Client: The target is a dirigent protein from Dorcoceras hygrometricum: MMGKPDMSKSFLIYSLIFVAAISGAFAKTGASKDPEPVDKWFAGLKKSLVPKFKFIEIYIQDIRGAANQTVWLVAQSNISATSPTFFGQVYLADNILTTTPKFESTRLGRAQGFGAFSDLEVPALFYSWILAFTSGEYKGSTLSISGRNQVLDYSSEFSIVGGTGHFRMASGIAIGANFLPRDARGIAVLKYTLYFTYY

The starting binder is a nanobody, numbered sequentially along its chain: EVKLVESGGGLVQPGGSLRLSCAASGSIFRFRNMGWYRQTPGKQRDLVADINYNGRTFYGDSVKGRFTISRDNTKNTVYLQMNSLKPEDTAVYYCYGFDFADQLYWGQGTQVTVSS

Co-folded model of the target and the binder:
Amino acid sequence: MMGKPDMSKSFLIYSLIFVAAISGAFAKTGASKDPEPVDKWFAGLKKSLVPKFKFIEIYIQDIRGAANQTVWLVAQSNISATSPTFFGQVYLADNILTTTPKFESTRLGRAQGFGAFSDLEVPALFYSWILAFTSGEYKGSTLSISGRNQVLDYSSEFSIVGGTGHFRMASGIAIGANFLPRDARGIAVLKYTLYFTYY
Amino acid sequence: EVKLVESGGGLVQPGGSLRLSCAASGSIFRFRNMGWYRQTPGKQRDLVADINYNGRTFYGDSVKGRFTISRDNTKNTVYLQMNSLKPEDTAVYYCYGFDFADQLYWGQGTQVTVSS
């Protein structure tokens, strides 16, 4: 989302793997390790292609209508002004990742990317985002997320289509849901639940 | 031009009830979220309640269990049923709405006074 608090925000498979454990691992102050150098990682992968499974639950703080807003309209066309679906509007976001819904909780990184209203008949956005981990156990890594958000849905399913650092060759799904509506500070909270494999 | 118009405020005794209404007009779209904030003099606006297009609700901690938000999507109208009112609920109540792009719209406010 965007804002979209709403009950929505952002966006991935390969296999849908039911992992019973819910991890708040990013809340822990575990030692940050640099990702393995690419050459060494690839040599190991060529010897044994065994996927690792991960479940992550995080919260995105989406700020709009305030001096410190993290989401900006960056493009639109004349058709957008008369489109009931806002067709043609493009938003760019640099949202804060946190361990709990509270804005003040531990910051894990940033959710960065764009959403474009891309459906003439339904208010729906195409999202292409990364989760960039800037602290905690996976500092320096990213996950790439892509998919469609229908803004009237409570939640949306997105593809995790890749990753970097600790999450190379990531594949899976992300369930984005509007968790808390936008408050007087302009902050809406989105909950992302990530189910993915990586190598 | 989208306009939000509140009604239903007034004076009520502690333990009493009021029902606020807020209607949106001039919109070619329905709001994704509608809700209510309140403000007492000298303080920031506090979230009271929010409801999305599909009926999912959220309440501020101080009103949970006492207030009920609902909406009529065909009329672009949101309602706030306020029960078990306390003197600390005295405030100006502002209706708001977020469109599909999270553009925020405010009403003019309606005074609610709970006086013992």
């Amino acid at each position: 989302m965007m804002g979209k608090p709403d009950m929505s925000k952002s966006f991935l498979i390969y296999s849908l793997i039911f992992v019973a454990a819910i991890s708040g691992a990013f809340a822990k102050t575990g030692a940050s390790k640099d990702p393995e150098p690419v050459d060494k990682w690839f040599a190991g992968l060529k010897k044994s292609l065994v996927p690792k499974f991960k479940f992550i639950e995080i919260y995105i703080q989406d700020i709009r209508g305030a001096a410190n807003q993290t989401v900006w309209l960056v493009a639109q066309s004349n058709i957008s002004a008369t489109s009931p679906t806002f067709f043609g509007q493009v938003y760019l976001a640099d949202n804060i990742l946190t361990t709990t819904p509270k804005f003040e909780s531990t910051r894990l990184g940033r959710a960065q990317g764009f959403g474009a209203f891309s459906d003439l008949e339904v208010p729906a956005l195409f999202y292409s985002w990364i989760l960039a981990f800037t602290s905690g156990e996976y500092k320096g890594s990213t996950l790439s997320i892509s998919g469609r958000n229908q803004v009237l849905d409570y939640s949306s399913e997105f593809s995790i289509v890749g990753g970097t650092g600790h999450f190379r060759m990531a594949s899976g799904i992300a369930i984005g849901a509007n968790f808390l509506p936008r408050d007087a500070r302009g902050i809406a909270v989105l909950k992302y639940t990530l189910y993915f494999t990586y190598y | 031009e989208v306009k939000l118009v509140e009604s239903g405020g007034g004076l009520v005794q502690p333990g009493g009830s009021l029902r606020l209404s807020c209607a949106a007009s001039g919109s070619i779209f329905r709001f994704r979220n509608m809700g209510w904030y309140r403000q007492t003099p000298g303080k920031q606006r506090d979230l009271v309640a929010d409801i999305n297009y599909n009926g999912r609700t959220f309440y501020g901690d101080s009103v949970k269990g006492r207030f009920t938000i609902s909406r009529d999507n065909t009329k672009n109208t949101v309602y706030l049923q306020m029960n078990s009112l306390k003197p600390e609920d005295t405030a100006v109540y502002y209706c708001y709405g977020f469109d599909f792009a999270d553009q925020l719209y405010w009403g003019q406010g309606t005074q609610v006074t709970v006086s013992s």

Where do they meet?

Consultant: All structures and binding outcomes here are predicted rather than measured. The nanobody covers a patch of strands and loops. Its CDR3 lies against the target's Phe86, Tyr91, Phe117, Pro123, Val151 and Leu152, and also meets Arg64 and Arg182. CDR1 reaches the target's Thr82, Phe86 and Val151, while CDR2 reaches Leu152 and Tyr154.

Client: Call the best design so far the parent. What does Arg32Lys/Asp99Ser in the binder do to the interaction?

Consultant: It is predicted to loosen it. In the parent, Arg32 in CDR1 rests against the target's Val151, and Asp99 in CDR3 against Phe86. The variant cannot be placed reliably, so its contacts offer no explanation, and neither mutation can be singled out.

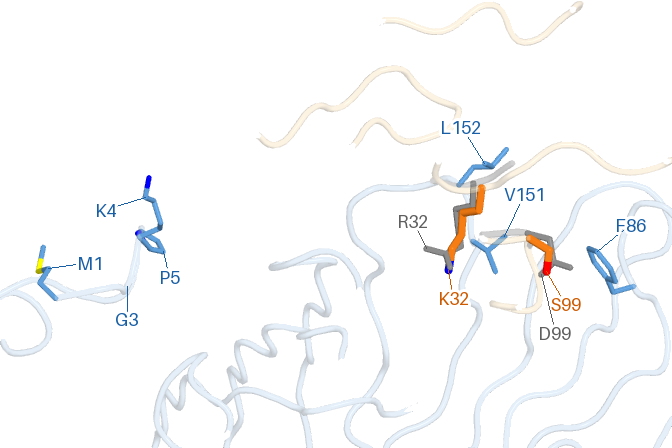
Arg32Lys/Asp99Ser near the target's Phe86, Val151 and Leu152, with old side chains gray, new ones orange and target residues blue. Here and below, any dashes link polar atoms that lie close in one sampled model; a bond that most other predictions lack is treated as absent in the text.

Client: Does Ile28His/Arg32Tyr bind more or less avidly than the parent?

Consultant: Less avidly, by prediction. The binder's Ile28 normally touches the target's Thr82, and Arg32 touches Val151. Rings may fit these CDR1 positions poorly, but no dependable binding geometry emerges to support that.

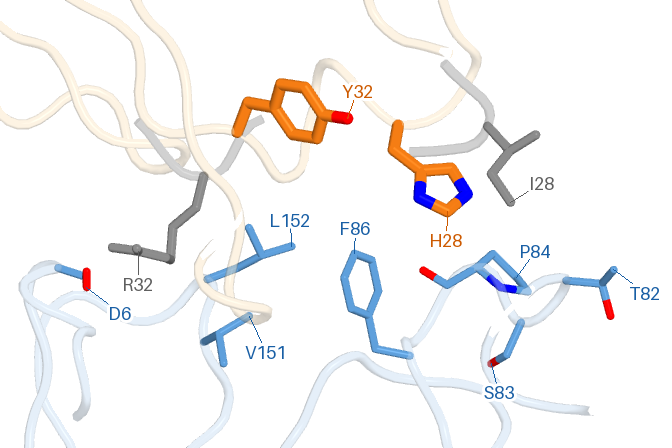
Ile28His/Arg32Tyr overlaid on the parent's pose, near the target's Thr82, Pro84 and Val151.

Client: Could Ile28Val/Phe100Asn boost binding?

Consultant: No, it is expected to reduce it. The binder's Phe100 sits among the target's Phe86, Phe117, Pro123, Val151 and Leu152. A small polar amide plausibly suits that greasy pocket badly. However, valine also shortens the side chain facing Thr82, and the variant's placement is uncertain.

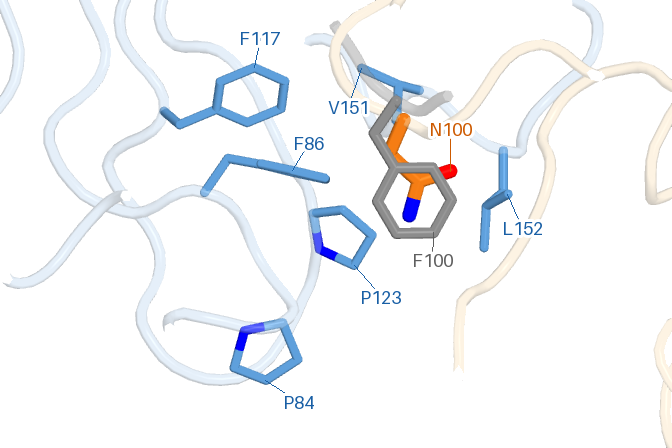
Phe100Asn with the target's Phe86, Phe117, Pro123, Val151 and Leu152.

Client: What does Arg32Lys/Phe98Glu do?

Consultant: It tightens the predicted interaction and becomes the parent. In CDR3, Phe98 merely leans on the target's Arg182, whereas Glu98 forms a salt bridge with it. Lys32 keeps Val151 and adds Leu152. The binder also shifts, bringing its Leu104 against the target's Arg64 and Arg182. Charge pairing is an attractive explanation, though the mutations share the credit.

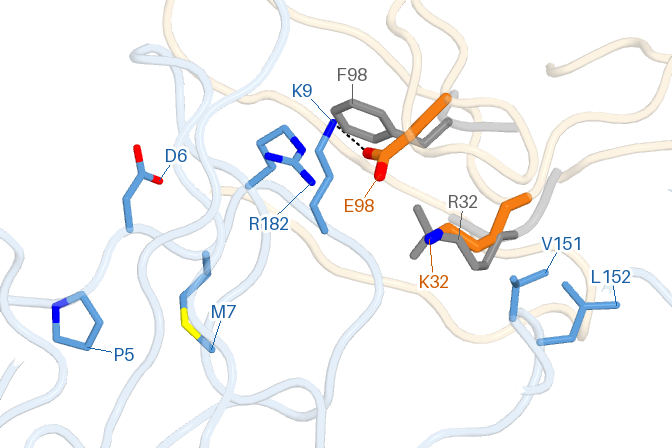
Arg32Lys/Phe98Glu with the target's Val151, Leu152 and Arg182.

Client: Is Phe100Trp/Ala101Leu more or less avid than this parent?

Consultant: Much less avid, the prediction says. The binder's Phe100 occupies the hydrophobic pocket, while Ala101 nestles against the target's Phe86, Tyr91 and Phe117 and hydrogen-bonds through its backbone to Arg64. Enlarging both may overcrowd the site, although there is no trustworthy arrangement to inspect.

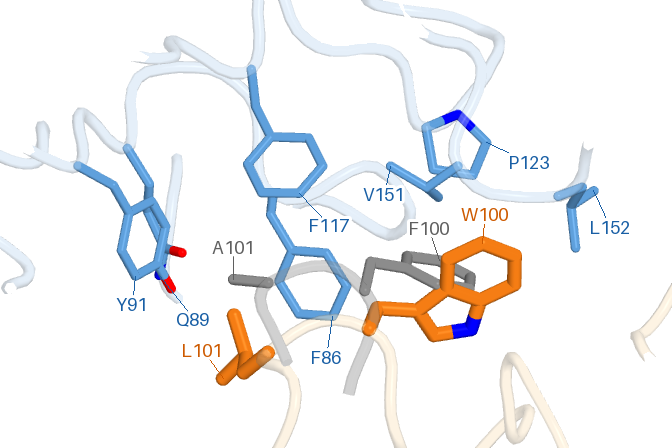
Phe100Trp/Ala101Leu with the target's Phe86, Tyr91, Phe117 and Pro123.

Client: Could Glu98Leu/Asp102Asn strengthen binding?

Consultant: No, the modelled binding weakens. These mutations remove CDR3's salt bridges, from Glu98 to the target's Arg182 and from Asp102 to Arg64 and Arg182. Leu98 only grazes Arg182, and Asn102 makes a backbone hydrogen bond to Arg64. The binder moves, parting its Tyr37 from the target's Ala184 and its Leu104 from Arg64. Leaving Arg182 without an acidic partner may be the cost.

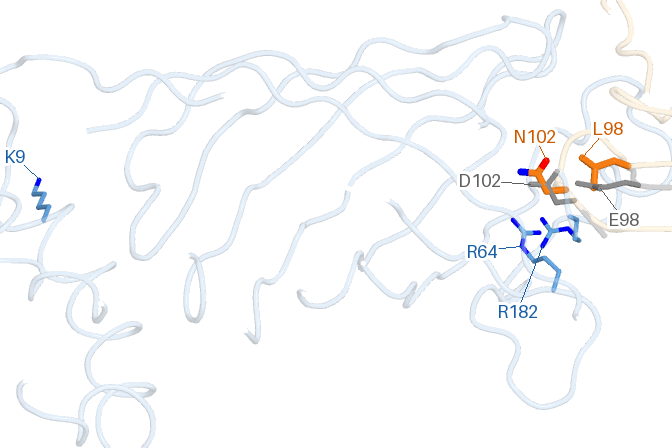
Glu98Leu/Asp102Asn with the target's Arg64 and Arg182.

Client: How does Phe58Tyr/Asp102Ala affect the interaction?

Consultant: It is computed to tighten it, so both mutations carry forward. Phe58 in CDR2 has no lasting contact, but Tyr58 lies against the target's Leu180 and Pro181. Ala102 still touches Arg64, giving up the salt bridges but also removing a negative charge near the target's Asp62. As the binder resettles, its Asp50 meets Pro181, and its framework Tyr37 touches Asp183 and hydrogen-bonds to the Ala184 backbone, while Leu104 leaves Arg64. The charge at 102 seems dispensable here, perhaps because Glu98 still pairs with Arg182.

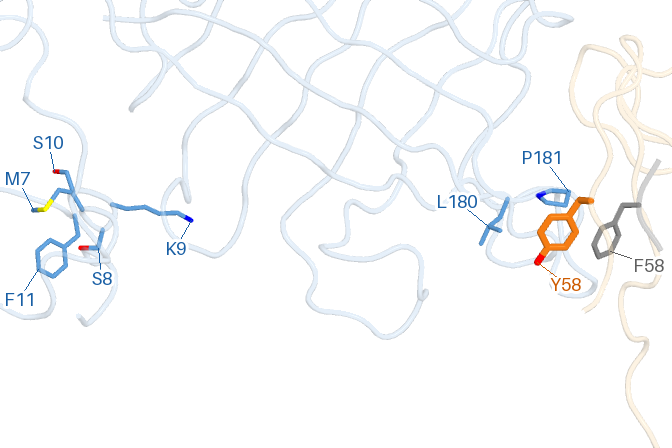
Phe58Tyr with the target's Leu180 and Pro181.

Client: Does Lys32Ile bind more or less avidly?

Consultant: Far less avidly, according to the prediction. Like lysine, Ile32 touches the target's Val151 and Leu152, so these contacts do not explain the drop. The binder does shift, and this position may need a long, flexible, positively charged side chain.

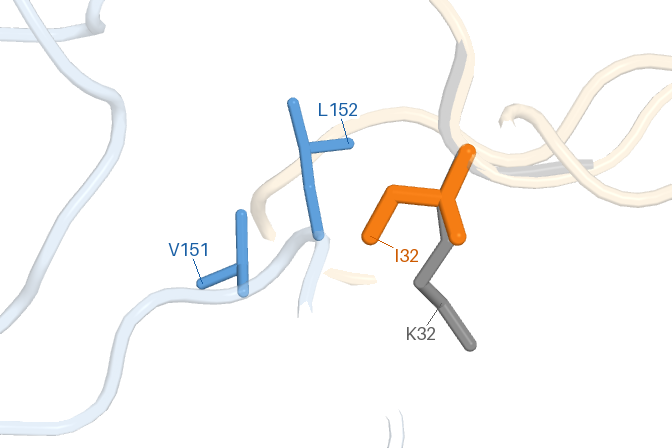
Lys32Ile near the target's Val151 and Leu152, with the parent overlaid on the new pose.

Client: Could Phe100Ile raise the avidity?

Consultant: Yes, it is predicted to, and it becomes the parent. Ile100 keeps the target's Phe86, Phe117, Pro123 and Val151, trading Leu152 for Thr85. In CDR1, Phe29 now reaches the target's Pro84, and Arg30 reaches Pro123 and Leu152. A compact hydrophobic residue may fill the pocket while letting CDR1 settle closer. That fits the setbacks with polar asparagine and bulky tryptophan, though each came with another mutation.

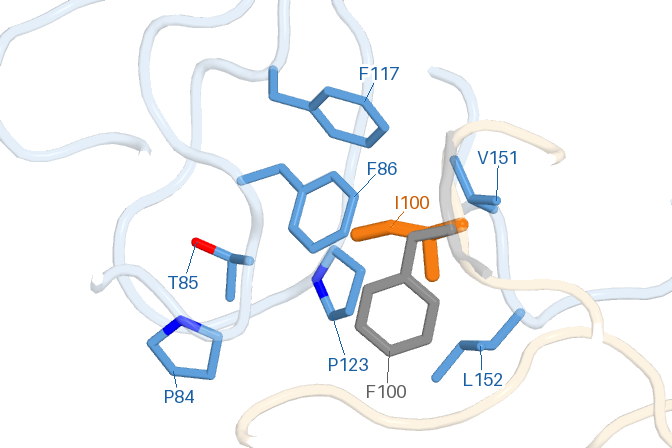
Phe100Ile with the target's Thr85, Phe86, Phe117, Pro123, Val151 and Leu152.

Client: What is the effect of Phe29Leu?

Consultant: It loosens the modelled interaction. The binder's Phe29 lies against the target's Pro84 and Phe86, but Leu29 leaves both and only brushes Leu152. The binder shifts and Ile100 picks up Leu152, yet Ile28 loses Thr82, and Arg30 loses Pro123 and Leu152. The phenyl ring appears to hold CDR1 in place.

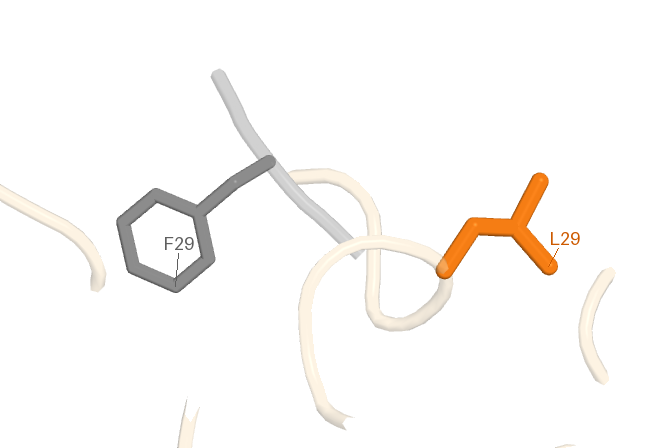
Phe29Leu, with the parent overlaid on the new pose and no target residue near enough to draw.

Client: Is Arg56Lys more or less avid than the parent?

Consultant: About equally avid, as predicted, so the parent stays. Lys56 in CDR2 still touches the target's Tyr154 but lacks arginine's hydrogen bond to it. The binder's Asn52 gains a hydrogen bond to the Leu152 backbone, while Arg30 loses Pro123. These changes may offset each other.

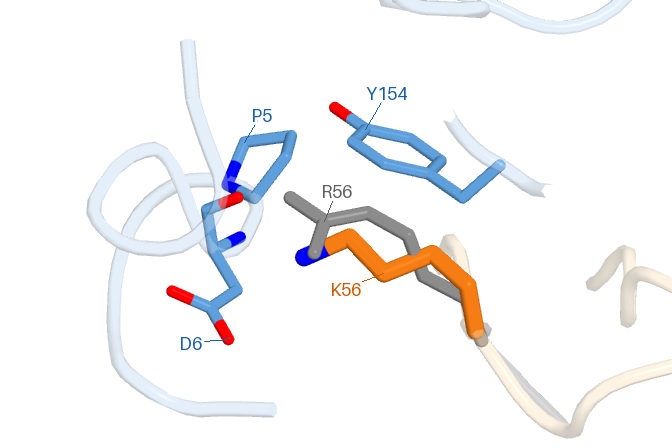
Arg56Lys with the target's Tyr154.

Client: Could Phe29Leu/Tyr53Arg improve binding?

Consultant: No, predicted binding falls sharply. Leu29 finds no consistent partner, and the binder's Ile28 and Arg30 again lose their hold. Arg53 in CDR2 touches the target's Leu152, as tyrosine does. Since the drop exceeds that of Phe29Leu alone, a charged side chain probably suits that leucine less well than an aromatic ring.

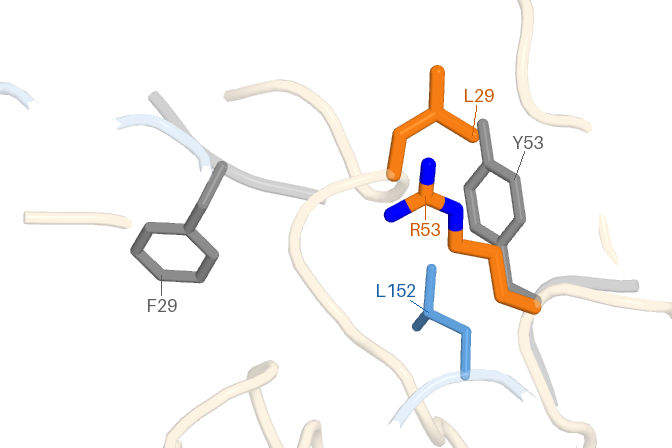
Phe29Leu/Tyr53Arg near the target's Leu152, with the parent overlaid on the new pose.

Client: What does Phe29Tyr/Asn33Tyr do?

Consultant: It greatly loosens the computed interaction. Tyr29 leaves the target's Pro84 and Phe86 for Pro123 and Leu152. Tyr33 touches and hydrogen-bonds to the target's Asn178, where Asn33 has no regular partner. The binder's Lys32 also gains a hydrogen bond to the Val151 backbone, and Leu104 meets Arg182. Yet Ile28 and Arg30 lose the same contacts as with Leu29. New bonds apparently do not make up for displacing CDR1, though either mutation could be responsible.

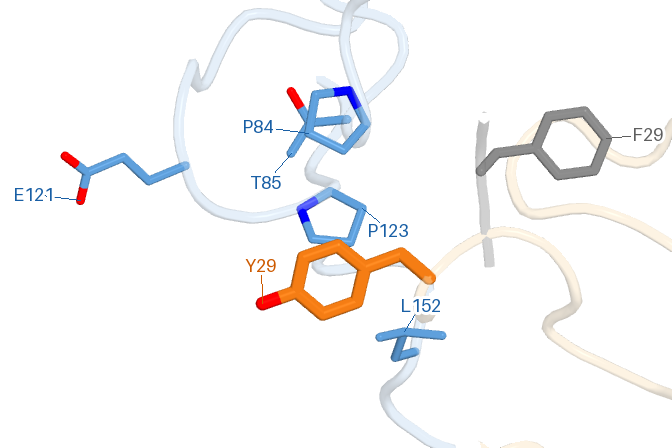
Phe29Tyr near the target's Pro84, Pro123 and Leu152, with the parent overlaid on the new pose.

Client: Does Asp50Ser bind more or less avidly?

Consultant: Predicted avidity is about the same, and the parent is kept. Ser50 in CDR2 touches the target's Pro181 just as aspartate does, although the binder's Tyr37 loses its hydrogen bond to the Ala184 backbone. Proline offers no charge to pair with, so the acid may matter little.

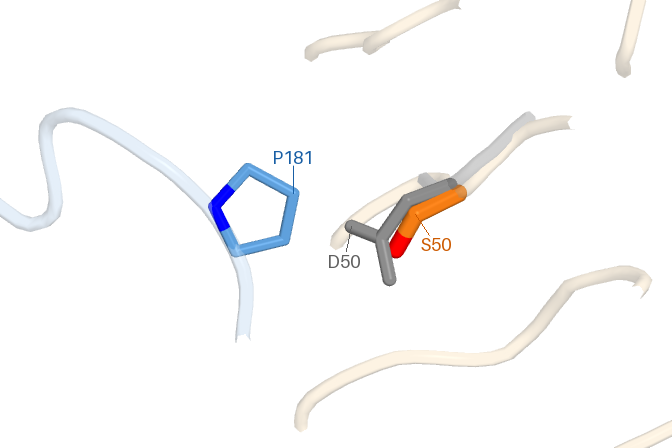
Asp50Ser with the target's Pro181.

Client: Could Asp50His boost binding?

Consultant: No, binding is expected to stay level. His50 also rests against the target's Pro181, and the same Tyr37 hydrogen bond disappears. The position seems tolerant of polar side chains of different sizes.

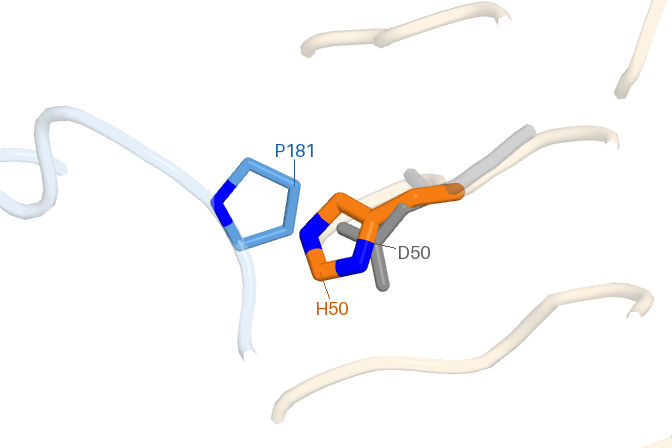
Asp50His with the target's Pro181.

Client: Which design is best overall?

Consultant: Arg32Lys/Phe58Tyr/Phe98Glu/Phe100Ile/Asp102Ala, which has a confidently modelled interface and is predicted to bind far better than the start: EVKLVESGGGLVQPGGSLRLSCAASGSIFRFKNMGWYRQTPGKQRDLVADINYNGRTYYGDSVKGRFTISRDNTKNTVYLQMNSLKPEDTAVYYCYGEDIAAQLYWGQGTQVTVSS

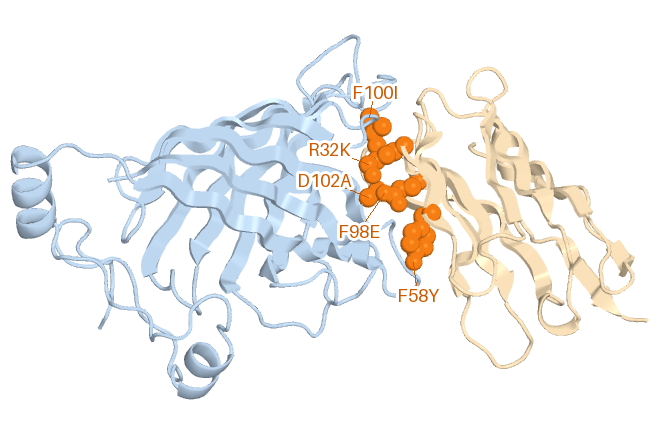
The final complex, with the target pale blue, the binder pale orange and side chains that differ from the start as orange spheres.

Client: What does this target want from a binder?

Consultant: The predictions favor a compact hydrophobic residue at binder position 100, in the pocket around the target's Phe86, Phe117 and Pro123, with small Ala101 beside it. They favor Phe29 against Pro84 and Phe86, flanked by Ile28 and Arg30, and Lys32, which in the final model touches Val151 and hydrogen-bonds to Asn178.

The best design also sets acidic Glu98 against the target's Arg182, small Ala102 against Arg64 and Tyr58 over Leu180 and Pro181, though each arrived with a second mutation. The binder's Tyr53 covers Leu152, and its Tyr37 hydrogen-bonds to the target backbone from Arg182 to Ala184. Position 50 accepts serine or histidine, and 56 accepts lysine.

The predictions argue against replacing Phe29 or putting isoleucine at 32. More tentatively, they discourage arginine at 53, a polar residue at 100, enlarging 100 and 101 together, and removing both acids at 98 and 102.